# Mutating a nanobody against a helix-turn-helix protein

The target is a helix-turn-helix conjugative transposon-like domain-containing protein from Thermohalobacteraceae.

Target sequence: MDDKLIKELFQSAKKGNEKALEQLLIIFNPIIYKNSYINGEFDEDCYQELRIKLIDCIKNFKFNGITSVYDYLNI

Starting nanobody, numbered sequentially: QVQLVESGGGLVQSGDSLRLSCTASGRISSSTIMGWYRQAPGKRRELVADIDSIGVTLYADSVKGRFTISRDNTKDTVYLQMNSLKPEDTAVYYCNAFLILSARRYWGKGTQVTVSS

This is the structural model for those sequences.
Amino acid sequence: MDDKLIKELFQSAKKGNEKALEQLLIIFNPIIYKNSYINGEFDEDCYQELRIKLIDCIKNFKFNGITSVYDYLNI
Amino acid sequence: QVQLVESGGGLVQSGDSLRLSCTASGRISSSTIMGWYRQAPGKRRELVADIDSIGVTLYADSVKGRFTISRDNTKDTVYLQMNSLKPEDTAVYYCNAFLILSARRYWGKGTQVTVSS
């Protein structure tokens, strides 16, 4: 995953670019899905809430690298 | 507000195919992830597949290679082609729309799929 691309998408999404916001969700969706298991079972609420937290991260915080996004999501 | 109407469910035999459709009424922006979930009796609702506005898909491991999600943005419709159906696929199948801009999700009422052995 290229930090430069993610940073550019973050900045564009924060300015209201709908396509950039969607692209970020696409990029992170596989890792969000992988981290939506609780006690070995898929948890639909967790899956949807991680998407919501990612949107919140993008809207409310400055991009500080991909690891900081994972930390915000607690994954 | 978005309303989702599923169709295409039914009773079939193991090995058969079914195609589910879900049409959204109301305003759907291009920034919407649509998907199919299912819930079997006594089990939690699980993701089957989702698809974004540009056609990028994600599938649950249990359906990979057998199910295909697709989307027609001109009709605000998402499809699930289900091949090689198994009794384990028996569930109510729900359409979901996740509106990225508002971070809101909408659910259809579901369509029953029953696969007899």

Every structure and binding effect here is a computed prediction, not a measurement.

## L58->Y

We begin in the nanobody's CDR2, where L58 rests against target N29, P30 and Y33. Tyrosine here is predicted to weaken binding. It loses the Y33 contact, and the framework's salt bridge to target E44 disappears, suggesting a poorer fit for the larger ring.

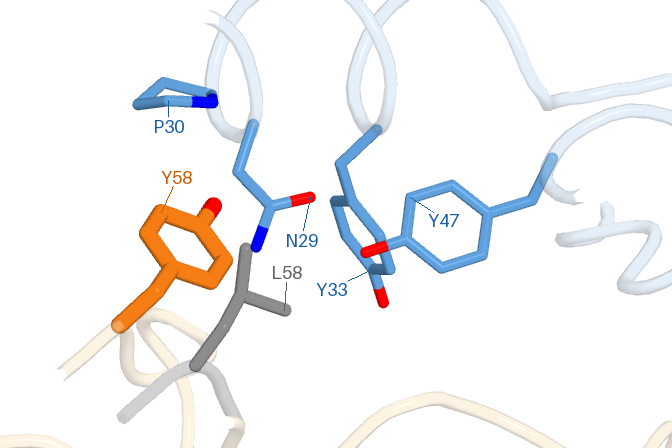
L58->Y beside target N29, P30, Y33 and Y47, with the old side chain gray, the new orange and the target blue. Only one of the repeated predictions is pictured each time, with dashes for its possible hydrogen bonds; a bond that most other predictions lack is treated as absent in the text.

## I100->L + S102->T

In CDR3, I100 packs against target L21, E22 and L25, while S102 has no stable partner. This pair is predicted to be neutral. Leucine keeps the same neighbors and threonine finds none, so we stay with the starting sequence.

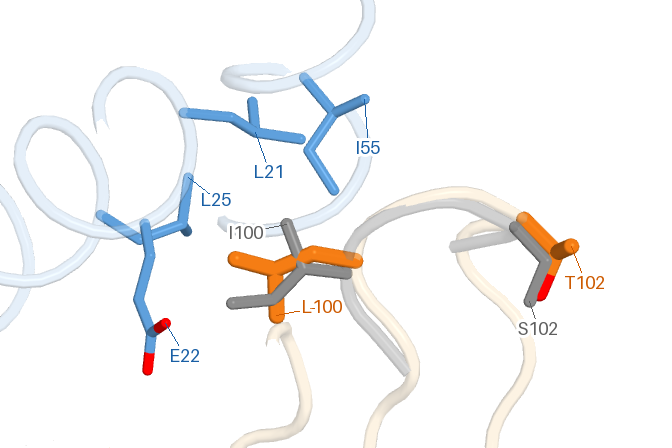
I100->L + S102->T, with target L21, E22, L25 and I55.

## F98->Y

F98, also in CDR3, lies against target R51, I52 and I55. Adding a hydroxyl brings a large predicted loss. No reliable pose emerges, so we can only guess that this greasy site cannot accommodate the polar tip.

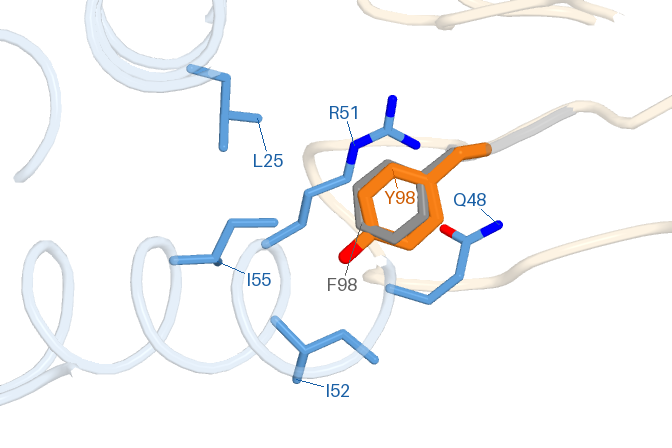
F98->Y laid onto the earlier pose, with target L25, Q48, R51, I52 and I55.

## Y59->W + I100->K

CDR2's Y59 makes no lasting contact, whereas I100 covers target L21, E22 and L25. The variant ranks far lower, and its placement is uncertain. A charge among leucines could be costly, but tryptophan may share the blame.

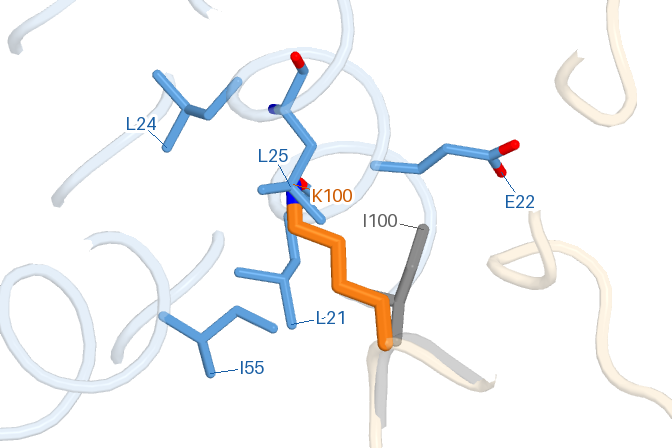
I100->K laid onto the earlier pose, with target L21, E22, L24, L25 and I55.

## S29->N + R105->N

S29 in CDR1 has no regular partner. CDR3's R105 forms salt bridges with target E44 and D45 and leans on Q48. Together, these mutations are predicted to strengthen binding, giving us a new working design.

The binder's N105 hydrogen-bonds to target Q48 and R51, and its S31 to E18, while position 29 remains unengaged. These bonds may outweigh the lost salt bridges, though we cannot separate the two mutations.

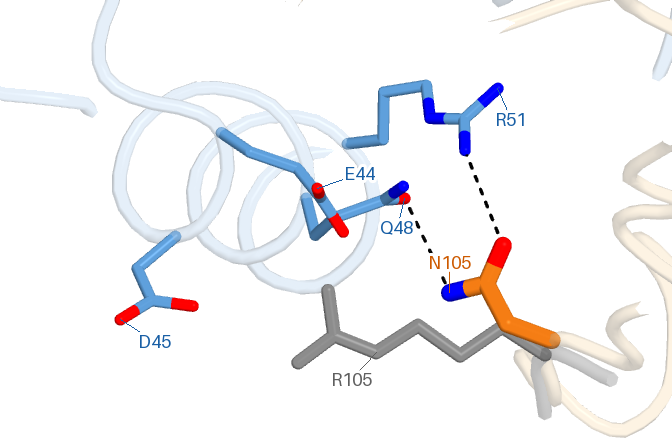
R105->N, with target E44, D45, Q48 and R51.

## S53->K + L101->K

CDR2's S53 hydrogen-bonds to target E22 through backbone and side chain, and CDR3's L101 touches E18. With two lysines, predicted binding is essentially unchanged, and we keep neither. Both merely graze the nearby glutamates, without forming salt bridges.

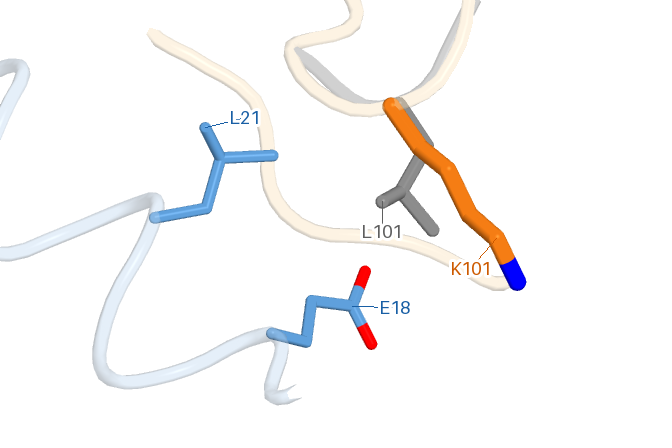
L101->K, with target E18 and L21.

## D50->T + S53->V

In CDR2, D50 now hydrogen-bonds to target N29 and Y47, and S53 to E22. This variant ranks level with the working design, which stays. Threonine retains the N29 bond, while valine only brushes E22. Either both mutations matter little or their effects cancel.

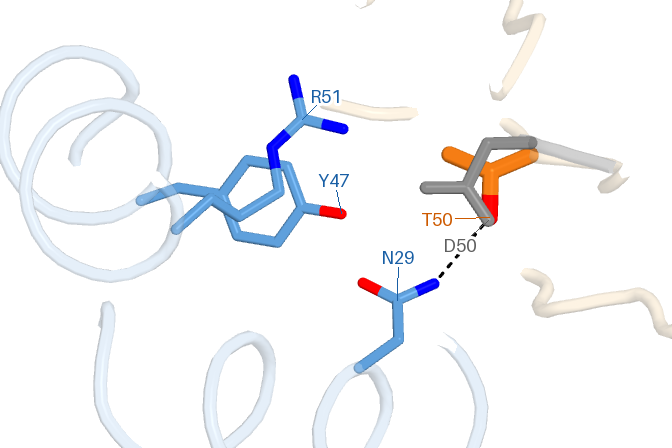
D50->T, with target N29, Y47 and R51.

## I100->V

Now we shorten the binder's I100, over target L21, E22 and L25. The change is predicted to be neutral and is not kept. Valine reaches the same residues, so a smaller hydrophobic group apparently suffices.

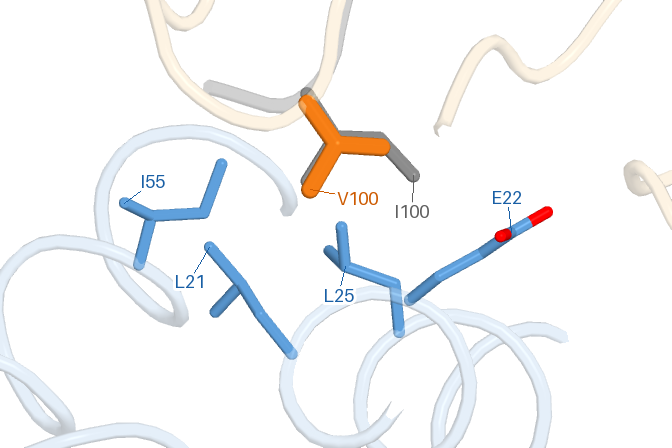
I100->V, with target L21, E22, L25 and I55.

## L58->F + F98->L

Here the binder's L58, on target N29, P30 and Y33, trades side chains with F98, on R51, I52 and I55. The result is predicted to bind worse. F58 preserves its contacts, but L98 reaches only R51. Losing the isoleucines is a plausible cause, though neither mutation is isolated.

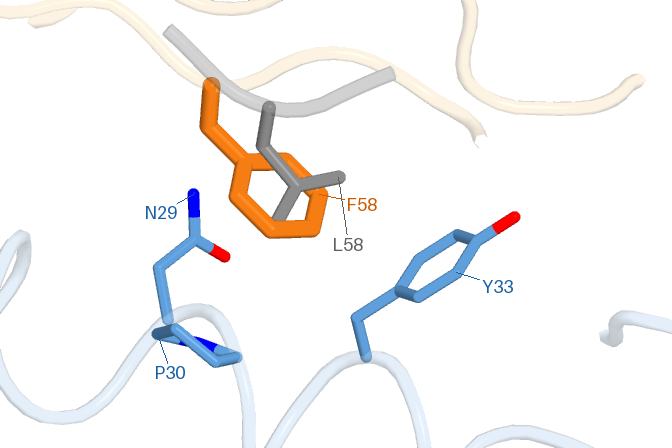
L58->F, with target N29, P30 and Y33.

## L58->V + A103->M

L58 spans target N29, P30 and Y33, and CDR3's A103 just skims I52 and I55. This combination is predicted to be strongly deleterious. Valine loses N29. Methionine engages both isoleucines, but the binder's F98 loses them, so the new contact may displace a more useful one.

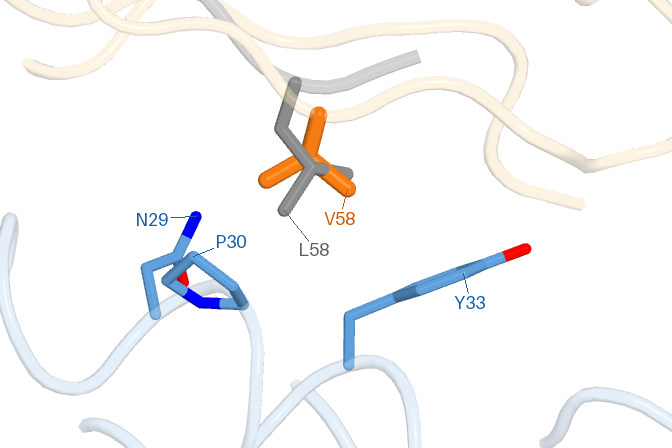
L58->V, with target N29, P30 and Y33.

## V56->K + I100->D

CDR2's V56 sits on target I26, and I100 on L21, E22 and L25. Charging both gives a predicted loss. Lysine hardly reaches I26, and aspartate stays against the leucines but loses E22. Both charges probably suit these nonpolar surfaces poorly, and aspartate may also repel E22.

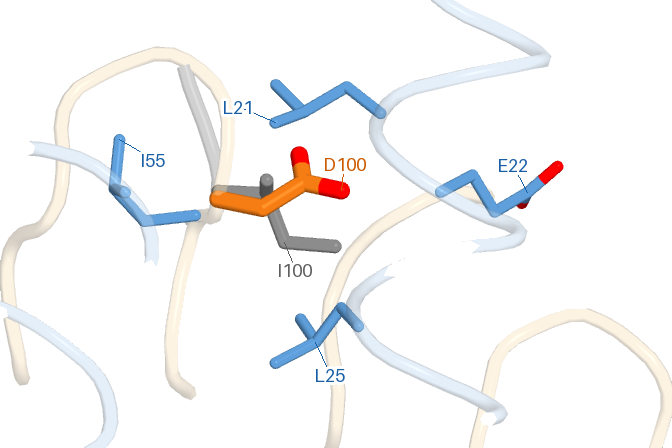
I100->D, with target L21, E22, L25 and I55.

## T32->F + L58->R

CDR1's T32 lightly touches target E22, while L58 covers N29, P30 and Y33. The variant ranks much lower. Phenylalanine finds no steady partner, and the pose shifts: arginine pairs with target E44 and lies against Y47, close to the like-charged R51. The framework's L47 loses target Y33 and F42, packing that a new salt bridge seemingly cannot replace.

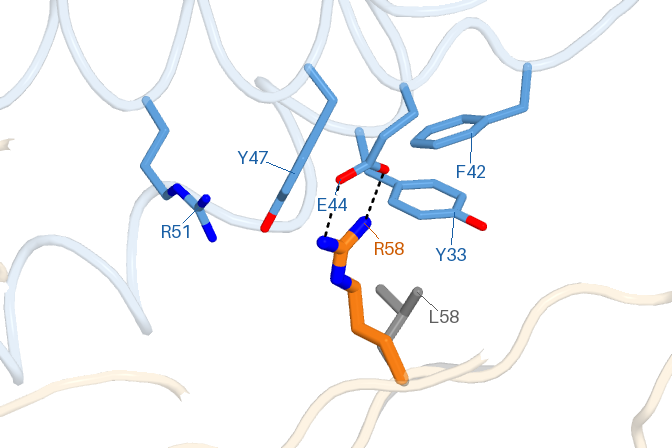
L58->R with the old binder laid onto the new pose, showing target Y33, F42, E44, Y47 and R51.

## S30->P + L58->V

S30 in CDR1 grazes target E22, and L58 again starts on N29, P30 and Y33. The pair is predicted to weaken binding sharply. Proline still only grazes E22, and valine keeps just Y33. Both variants with V58 fare badly, hinting that it is too short, although each carries another mutation.

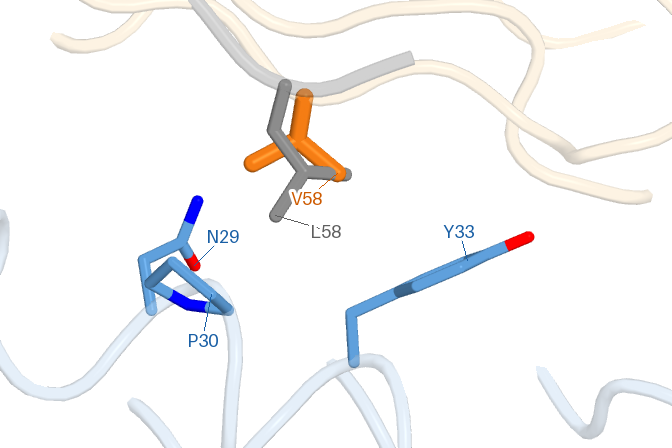
L58->V, with target N29, P30 and Y33.

## I54->T + F98->T

CDR2's I54 contacts target I26, and F98 contacts R51, I52 and I55. Two threonines are predicted to bind far worse. T54 leaves I26, and T98 hydrogen-bonds to R51 but abandons the isoleucines. The likely cost is lost hydrophobic packing at either or both sites.

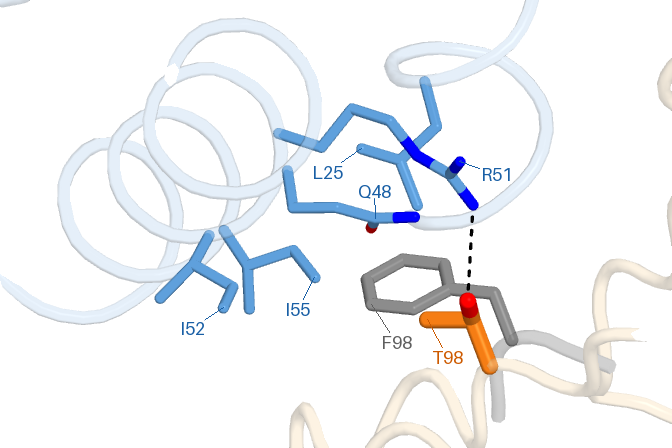
F98->T, with target L25, Q48, R51, I52 and I55.

## D50->T + I100->L

The binder's D50 bonds to target N29 and Y47, and I100 lies over L21, E22 and L25. This time we get a predicted gain, and both mutations enter the working design.

Threonine keeps the N29 bond, leucine extends to I55, and the binder's A103 settles against I52. Fuller hydrophobic coverage may explain the gain. Each mutation appeared earlier in a neutral pair, so neither earns the credit alone.

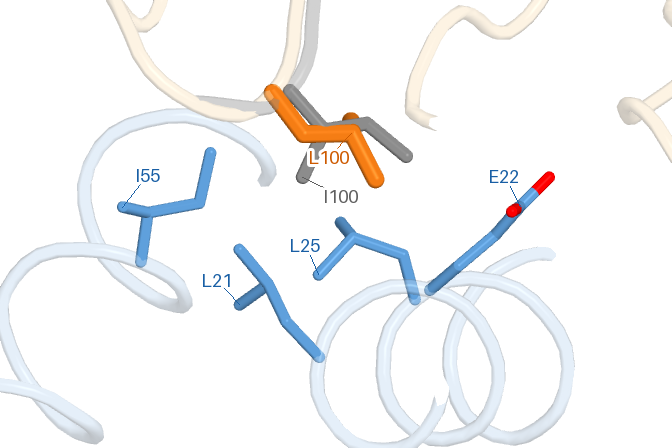
I100->L, with target L21, E22, L25 and I55.

## D52->S

CDR2's D52 packs against target I26, with its negative charge near E22. Serine is predicted to be beneficial, and we carry it forward. It keeps the I26 contact and nothing else changes at the interface, which points to relief of charge repulsion.

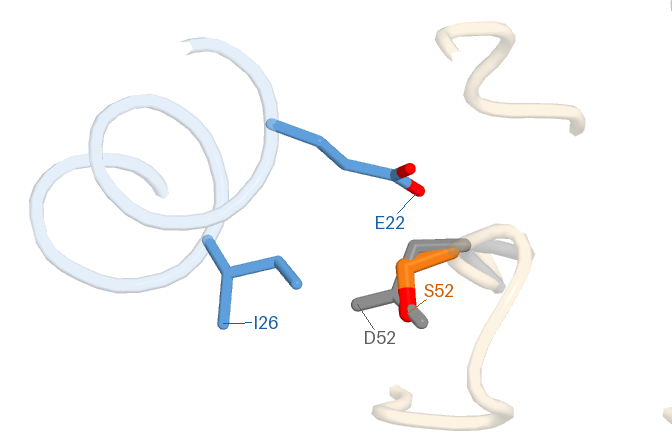
D52->S, with target E22 and I26.

## L58->F + N96->L

L58 rests on target N29, P30 and Y33, while CDR3's N96 scarcely meets R51. The variant ranks lower. Leucine adds little, phenylalanine loses N29, and hydrogen bonds from the binder's T50 to N29 and Y37 to Q48 disappear. The ring may be disturbing its neighbors, but the mutations are not separated.

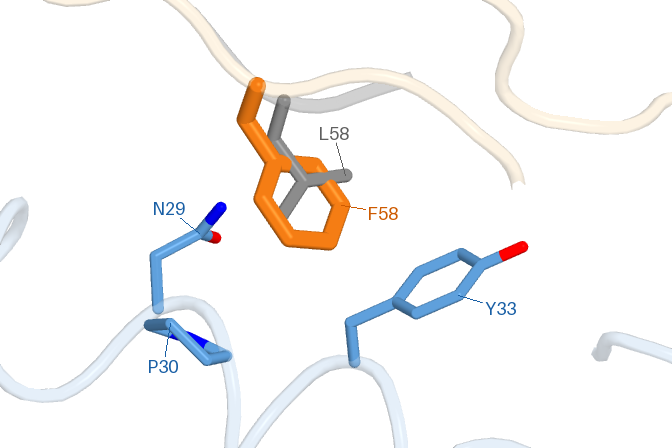
L58->F, with target N29, P30 and Y33.

## What this target wants

The best design carries S29->N + D50->T + D52->S + I100->L + R105->N. It ranks far higher than the start, with a confidently predicted interface.

Final nanobody: QVQLVESGGGLVQSGDSLRLSCTASGRINSSTIMGWYRQAPGKRRELVATISSIGVTLYADSVKGRFTISRDNTKDTVYLQMNSLKPEDTAVYYCNAFLLLSARNYWGKGTQVTVSS

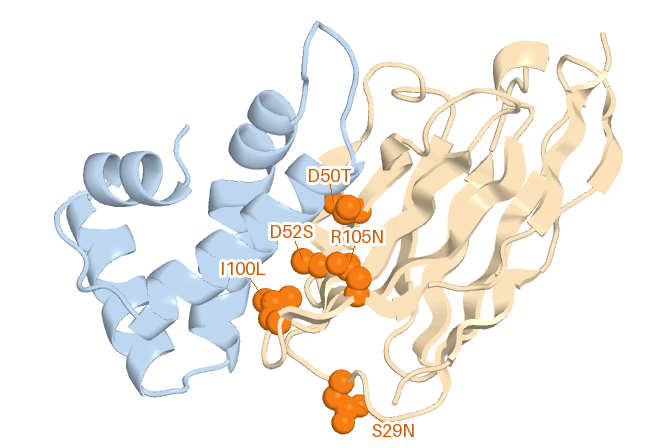
The final complex, with the target pale blue, the binder pale orange and mutated side chains as orange spheres.

The predictions favor a hydrophobic center on the binder: phenylalanine at 98 against target R51, I52 and I55, and an aliphatic residue at 100, here leucine, over L21, L25 and I55. They also favor leucine at 58 against N29, P30 and Y33, since every variant replacing L58 or F98 ranks lower. The binder's I54 and V56 cover target I26.

Around that center, the favored side chains are small and uncharged: T50 bonding to target N29, S52 near E22, and N105 bonding to Q48 and R51. The framework contributes too, with L47 against target Y33, F42 and Y47, and R44 and R45 pairing with D43 and E44, although these positions are never varied.

The predictions argue against an acid beside target E22, charges on the hydrophobic patches, and new contacts that come at the expense of F98's packing.